# Designing an antibody Fv against a Marinomonas acetyltransferase

The target is a GCN5-related N-acetyltransferase from Marinomonas. The site spans its N-terminal segment, neighbouring strands, an aspartate-rich loop and a partly hydrophobic helix face.

Target sequence: MTPILRTTELIDIDKITALNCMSNPFPWSDRLIKESILNRVSWVLESTSNDSDDGKVVAWLVASSICGQSELELVLVDKAERRKGYAESLLLVWKQWALEHQHDELQLEVRESNNGAIRLYKKMGFEEVGRRKNYYTNDSGKEAACLMSLFLK

Starting Fv: VH: QVQLVESGPEMRKPGESLKISCKTSGYSLLFDNVAWVRQLPGKGLQWMGIINPVFREARYHPSVQGHVTMSTDSSLTTAYLQWSSLKASDTGIYYCARFRLTKTSTDPYFSWGQGTLVTVSS VL: DIQLTQSPDSLAVSLGERATINCKSSQSLLSSYSQRNYLAWYQHKSGQPPKLLFFWASTRASGVSDRFSGSGSGTDFTLTIDNLQAEDVALYYCQHLGYHTGNFGQGTKLEIK

A model of the two together, with the target as the first chain:
Amino acid sequence: MTPILRTTELIDIDKITALNCMSNPFPWSDRLIKESILNRVSWVLESTSNDSDDGKVVAWLVASSICGQSELELVLVDKAERRKGYAESLLLVWKQWALEHQHDELQLEVRESNNGAIRLYKKMGFEEVGRRKNYYTNDSGKEAACLMSLFLK
Amino acid sequence: QVQLVESGPEMRKPGESLKISCKTSGYSLLFDNVAWVRQLPGKGLQWMGIINPVFREARYHPSVQGHVTMSTDSSLTTAYLQWSSLKASDTGIYYCARFRLTKTSTDPYFSWGQGTLVTVSS
Amino acid sequence: DIQLTQSPDSLAVSLGERATINCKSSQSLLSSYSQRNYLAWYQHKSGQPPKLLFFWASTRASGVSDRFSGSGSGTDFTLTIDNLQAEDVALYYCQHLGYHTGNFGQGTKLEIK
Repeated sequence: MTPILRTTELIDIDKITALNCMSNPFPWSDRLIKESILNRVSWVLESTSNDSDDGKVVAWLVASSICGQSELELVLVDKAERRKGYAESLLLVWKQWALEHQHDELQLEVRESNNGAIRLYKKMGFEEVGRRKNYYTNDSGKEAACLMSLFLK
Repeated sequence: QVQLVESGPEMRKPGESLKISCKTSGYSLLFDNVAWVRQLPGKGLQWMGIINPVFREARYHPSVQGHVTMSTDSSLTTAYLQWSSLKASDTGIYYCARFRLTKTSTDPYFSWGQGTLVTVSS
Repeated sequence: DIQLTQSPDSLAVSLGERATINCKSSQSLLSSYSQRNYLAWYQHKSGQPPKLLFFWASTRASGVSDRFSGSGSGTDFTLTIDNLQAEDVALYYCQHLGYHTGNFGQGTKLEIK
């Protein structure tokens, strides 16, 4: 069954917390999740078999918006639901929302070792615009962040 | 109030194809599900189905499954309803409707097209 | 599949009086998650698109007269029109407002007695 796309609502907190716990390698605190729902733009994909209430949140994207620029804060996909295009779908949602709200640029940071995410962002039209050395921690020490931008104008 | 603009009235013969449209005025369908609802002569409103514009996947009422196709354009501003082979029994008025899915917001977005008269006769 | 049955199929009511239309669902429409009833009411006049009156059974849509009210929960729902006016002559429908389905009741014809 194709998931439902919708804007995140406060009622979604428990389902997003479950997604975060099970599928985020660097889990956000409950407080940050709630703050993000209240103060940022975000969207969920909700899996339901029918019009029933037993569905779950299978993907979540949250972004900030300041002065015509929007930055990706997090994109999560349920481990069991990966490779179904859900991250790409939410990135399209974010891009279209930004266009409709007169943004000039989308921005993100990603681990340089995360080649899958980097390929997806490039497919979406993002370009690398810089790097931050020793930004992320990994098992062998530190690694750089790849800074990427999508210019809308 | 956002308007949906449907394509104009159509006259066709049985067996012919037809594609009618439902276009938003400068707004994307990204957050909206698009439903098609018909009224056949002497009948009430009948739900035909719904399309998820992000995934471009439609669910059809059994009475039209395999007979019609729902789709959207690449810019996500237009929804389509299409027949590969019309029947005389398809004569009726066809409405598109869009609504935004919410769980608790008191401002769900609803909008209806004006309707497209489809006449199928020999 | 959710079936909606309206009653009566047709009614005639004098100007200024109250019209009552019922809708019964084959299954509960009350969500335990959102605490909303997934039912909408519409007015449909010939030559016009359907007009939304209520969503979630009792939440009034923008521009709908306060003479109209929606009530009920679970499987039983009611549309009430007080102080009936000539412009209220129309067909009235309930709809299961689901994420993937949206079946209508069979409709109720309201006329002036």

The structures here are predicted, and every effect on binding comes from a calculation rather than an experiment. Binder residues carry VH or VL, numbered sequentially along each chain, and all other residues are the target's. Each variant is built from and compared with the incumbent, the best design so far.

## 1. VH p.Ser28Leu

VH Ser28 in CDR-H1 hydrogen-bonds to Glu100 on the target helix. What does leucine do here?

The variant ranks about the same, so serine stays. Leucine leaves Glu100 and rests against Gln96, suggesting an even trade.

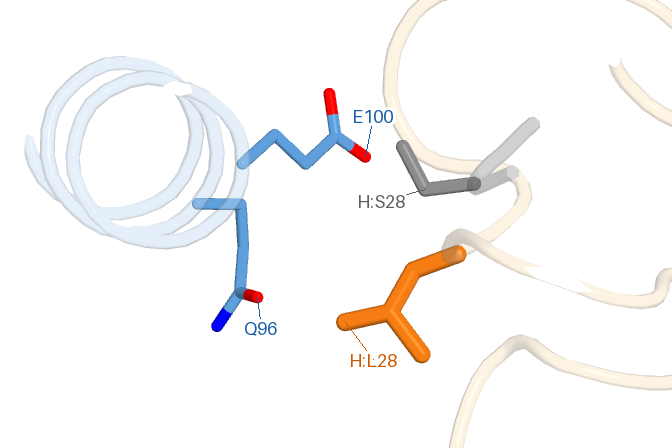
VH p.Ser28Leu near Gln96 and Glu100, with the old side chain gray, the new one orange and target residues blue. Here and below, any dashes link polar atoms that lie close in one sampled model; only those that persist from model to model count as bonds in the text.

## 2. VH p.Glu57Phe / VL p.Tyr33Leu

VH Glu57 in CDR-H2 hydrogen-bonds to Thr2. VL Tyr33 in CDR-L1 lies against Ile11 and Lys15, bonding to Asp12 and the Ile11 backbone. Can nonpolar side chains replace both?

The pair ranks far worse and is dropped. No reliable binding pose emerges. Lost hydrogen bonds may be responsible, but neither substitution can be singled out.

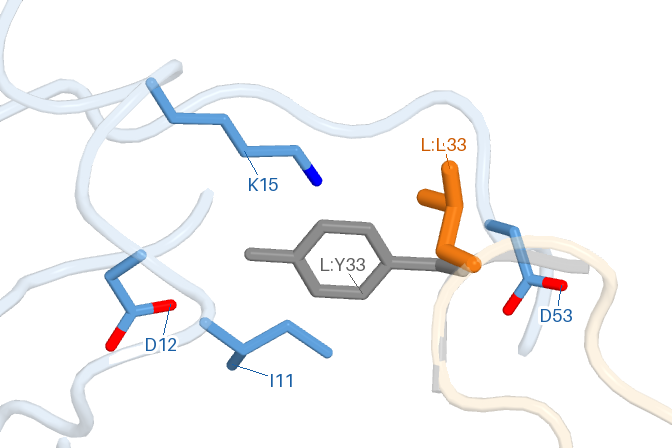
VL p.Tyr33Leu, overlaid on the incumbent's pose, near Ile11, Asp12, Lys15 and Asp53.

## 3. VH p.Phe55Ser / VH p.Leu101Trp

VH Phe55 in CDR-H2 nestles among Thr2, Pro3, Leu45, Tyr86 and Ser89, while VH Leu101 in CDR-H3 grazes Ile4 and Arg6. What if the first shrinks and the second grows?

This is expected to hurt greatly, and the incumbent stands. The Fv cannot be placed with confidence. Serine may leave a hollow, tryptophan may crowd its neighbours, or both.

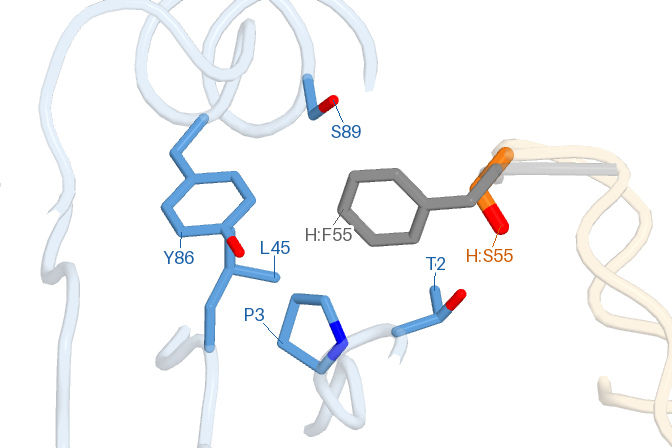
VH p.Phe55Ser, overlaid on the incumbent's pose, among Thr2, Pro3, Leu45, Tyr86 and Ser89.

## 4. VL p.His100Phe

VL His100 in CDR-L3 touches Met1, Ile4 and Asn50, and hydrogen-bonds to Thr48 and, through its backbone, Asp51. How does a nonpolar ring compare?

It ranks better and becomes the incumbent. Phenylalanine meets Ile4, Asn50 and Asp51 and keeps the backbone bond. Perhaps the larger ring fits snugly enough to offset the lost Thr48 bond.

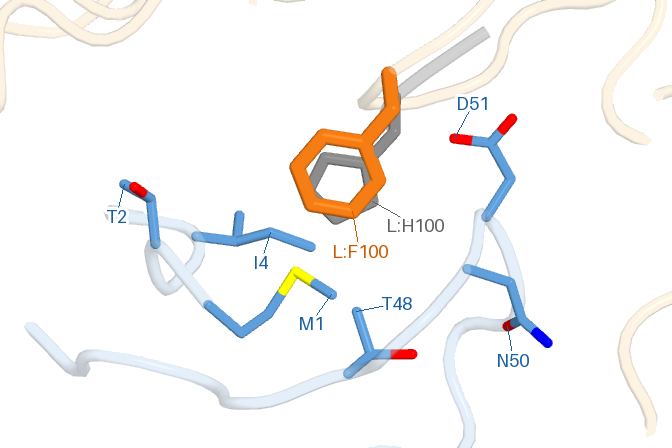
VL p.His100Phe beside Met1, Ile4, Thr48, Asn50 and Asp51.

## 5. VH p.Leu30Val

VH Leu30 in CDR-H1 leans on Val93 and Gln96. Does a shorter hydrophobic side chain make a difference?

Valine ranks far worse, so leucine remains. It touches the same residues, while VH Val54 loses Leu5 and small contacts appear elsewhere. These shifts do not readily explain so large a drop.

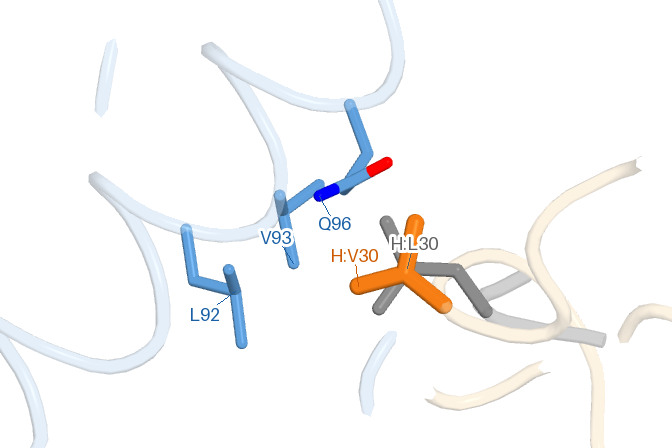
VH p.Leu30Val against Leu92, Val93 and Gln96.

## 6. VH p.Val54Leu / VH p.Leu101Phe

VH Val54 in CDR-H2 touches Leu5, and VH Leu101 now has no consistent target contact. What comes of enlarging both?

Together they are expected to help, and both carry forward. VH Leu54 reaches Ser89 and Val93 as well as Leu5, while VH Phe101 brushes Arg6. Fuller packing against the helix is a plausible reason, though neither substitution is tested alone.

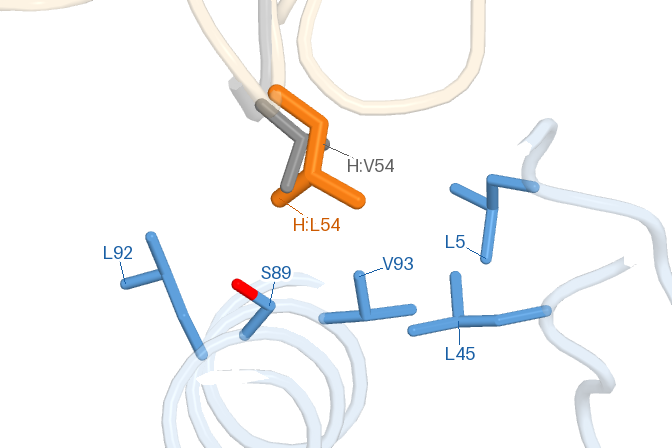
VH p.Val54Leu among Leu5, Leu45, Ser89, Leu92 and Val93.

## 7. VL p.Phe100Arg

VL Phe100 now sits against Thr48, Asn50 and Asp51, with its backbone bonded to Asp51. How does a long, charged side chain fare?

Arginine ranks better and takes over. It lies along Met1 and Ile4 and hydrogen-bonds to Thr48 and the backbones of Thr2 and Thr48. Its advantage probably lies in combining a nonpolar stem with hydrogen-bond donors that phenylalanine lacks.

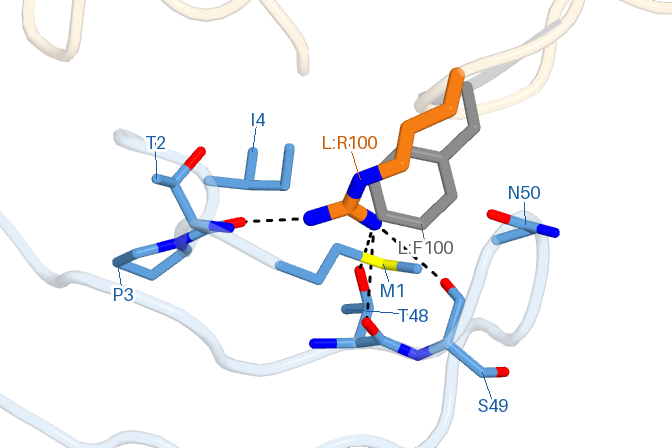
VL p.Phe100Arg beside Met1, Thr2, Ile4, Thr48 and Asn50.

## 8. VL p.Tyr99Asp

VL Tyr99 in CDR-L3 contacts Ile4, Thr48 and Asp51, bonding to Asp53 and, through its backbone, Asp51. What happens with aspartate?

The variant ranks far worse and is set aside. Of those contacts, only Ile4 survives. The likely costs are the missing ring and a negative charge beside an acidic loop.

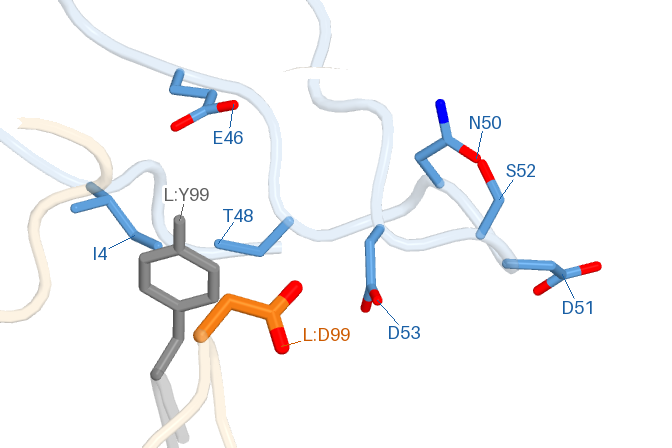
VL p.Tyr99Asp near Ile4, Glu46, Thr48, Asp51 and Asp53.

## 9. VL p.Tyr38Phe

VL Tyr38 in CDR-L1 touches Asp53 and hydrogen-bonds to it. What does removing its hydroxyl do?

Removal is expected to hurt, so tyrosine stays. The ring still meets Asp53, which points to the lost hydrogen bond as the cause.

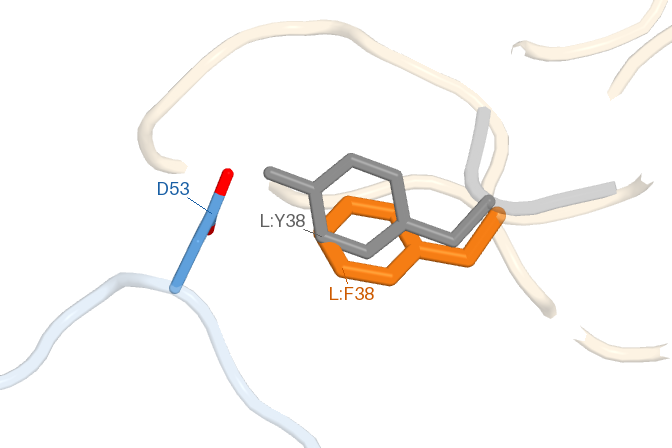
VL p.Tyr38Phe beside Asp53.

## 10. VH p.Leu30Asn

VH Leu30 still rests on Val93 and Gln96. Does a polar residue of similar size suit this spot?

Asparagine ranks worse and is not kept. It only skims Gln96, and neighbouring VH Phe31 loses Trp97. Taken with valine, this suggests that the helix favors leucine's shape as well as its nonpolar character.

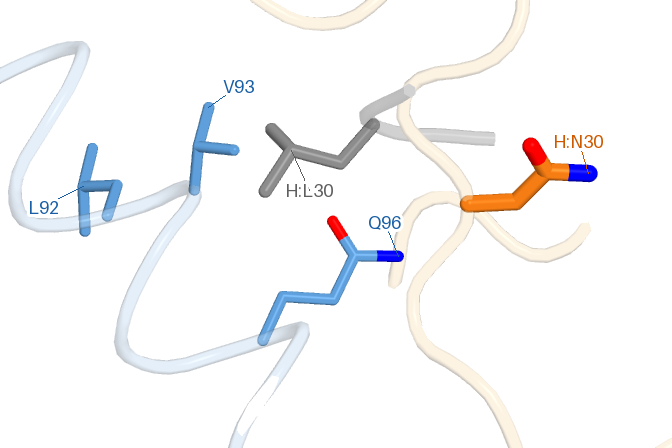
VH p.Leu30Asn near Leu92, Val93 and Gln96.

## 11. VH p.Asn52Tyr / VL p.His96Trp

VH Asn52 in CDR-H2 just reaches Thr2 and Pro3, and VL His96 in CDR-L3 touches Asp51. What do large aromatics do at both positions?

The pair ranks better and becomes the incumbent. VH Tyr52 settles against Thr2 and Ile4, and VL Trp96 stays on Asp51. Nearby, VL Tyr99 gains Glu46 and VL Arg100 gains Asp51. The rings may fill spare room, but their contributions cannot be separated.

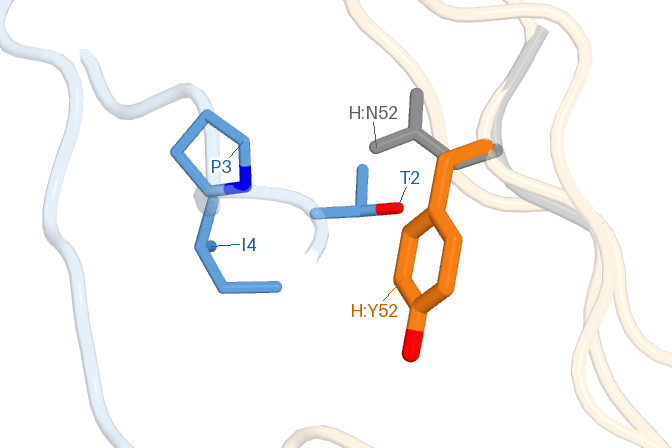
VH p.Asn52Tyr beside Thr2, Pro3 and Ile4.

## 12. VH p.Thr104Val / VL p.Tyr33His

VH Thr104 in CDR-H3 touches Ile11 and bonds to Glu9 through both side chain and backbone. VL Tyr33 bonds to the Ile11 backbone and contacts Ile11, Lys15, Asp53 and Asp54. Can roughly similar shapes stand in?

They rank far worse, leaving the incumbent in place. With no dependable pose, the reason is uncertain: valine lacks a hydroxyl for Glu9, and histidine may fall short of the Ile11 backbone.

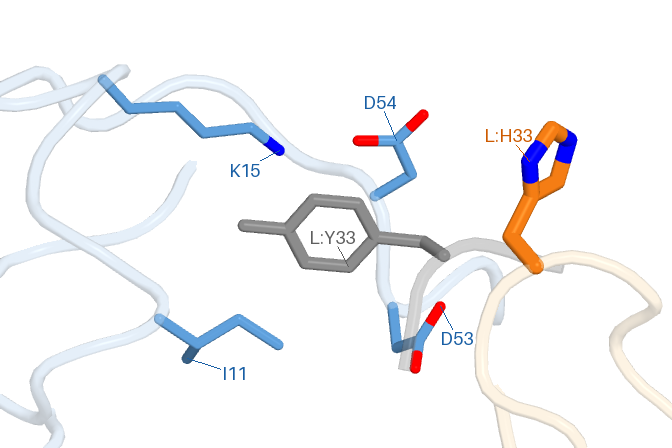
VL p.Tyr33His, overlaid on the incumbent's pose, near Ile11, Lys15, Asp53 and Asp54.

## 13. VL p.Tyr99Leu

VL Tyr99 now lies against Ile4, Glu46 and Thr48, bonding to Glu46 and, through its backbone, Asp51. How does leucine do?

It is expected to hurt greatly, and tyrosine remains. Leucine keeps Ile4 and backbone bonding to Asp51 and touches Ser52, but loses Glu46 and Thr48. Since both leucine and aspartate fare badly, charge alone cannot be the explanation. Tyrosine's reach and hydroxyl probably matter.

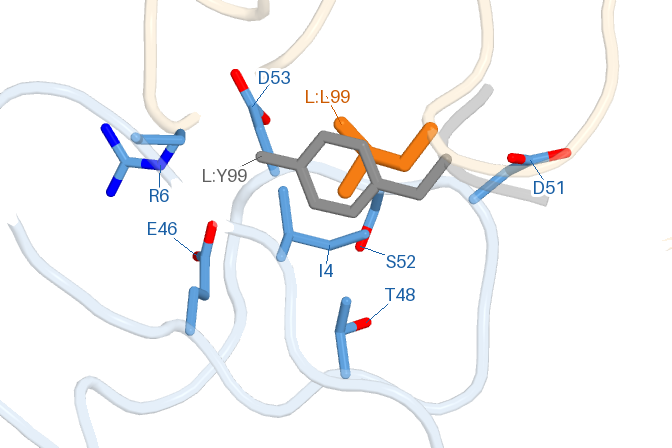
VL p.Tyr99Leu near Ile4, Glu46, Thr48, Asp51 and Ser52.

## 14. VH p.Thr104Asn / VL p.Tyr33Met

VH Thr104 still engages Glu9 and Ile11, while VL Tyr33 spans Ile11, Lys15, Asp53 and Asp54. What about an amide at the first and a flexible chain at the second?

This variant ranks far worse and is discarded. VH Asn104 keeps only its backbone bond to Glu9, and VL Met33 touches Ile11 and Asp53 without a hydrogen bond. VH Thr102 also loses its bond to Glu9. Thinner bonding and packing probably explain the drop, though either substitution could dominate.

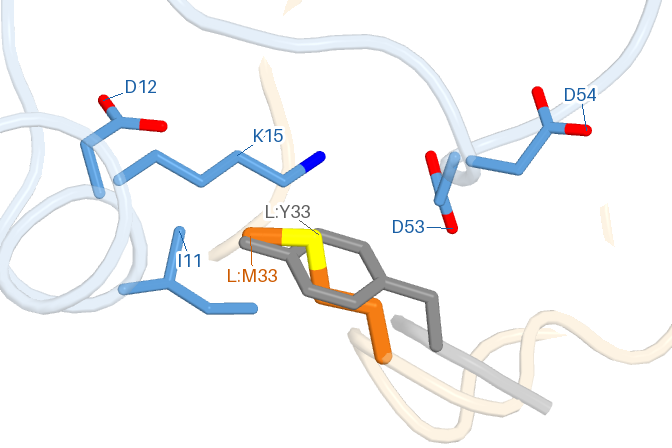
VL p.Tyr33Met near Ile11, Asp12, Lys15, Asp53 and Asp54.

## The resulting design

The best design carries VH p.Asn52Tyr / p.Val54Leu / p.Leu101Phe and VL p.His96Trp / p.His100Arg. It ranks far better than the start, and its interface is predicted with confidence.

Final Fv: VH: QVQLVESGPEMRKPGESLKISCKTSGYSLLFDNVAWVRQLPGKGLQWMGIIYPLFREARYHPSVQGHVTMSTDSSLTTAYLQWSSLKASDTGIYYCARFRFTKTSTDPYFSWGQGTLVTVSS VL: DIQLTQSPDSLAVSLGERATINCKSSQSLLSSYSQRNYLAWYQHKSGQPPKLLFFWASTRASGVSDRFSGSGSGTDFTLTIDNLQAEDVALYYCQWLGYRTGNFGQGTKLEIK

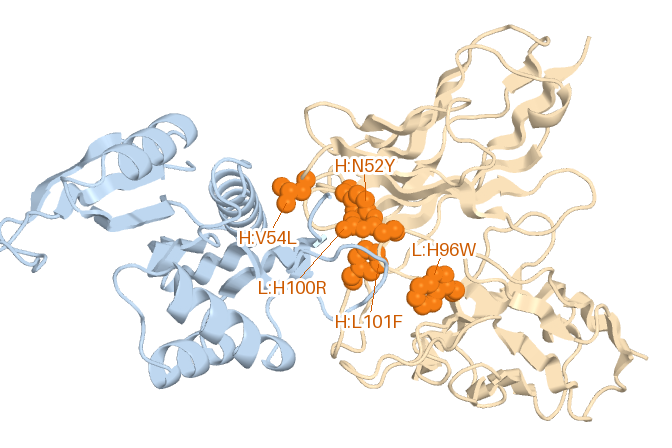
The final complex, with the target pale blue, the binder pale orange and side chains that differ from the start as orange spheres.

## What this target wants

Along the helix bearing Ser89 and Val93, the predictions favor sizeable hydrophobic side chains: VH Leu30, VH Leu54 and VH Phe55, alongside the untested VH Phe31. At the target's N-terminus, they favor VL Arg100, which both packs and bonds to the target backbone. Aromatics at VH 52, VH 101 and VL 96 also appear suitable, though their evidence, like that for VH 54 and VH 55, comes from paired substitutions.

Around the acidic residues, the predictions favor hydroxyl groups: VL Tyr99 at Glu46 and VL Tyr38 at Asp53. Paired substitutions also support keeping VH Thr104 at Glu9 and VL Tyr33 at the Ile11 backbone. The changes to avoid are replacing these tyrosines, adding a carboxylate at VL 99, and making VH Leu30 shorter or polar.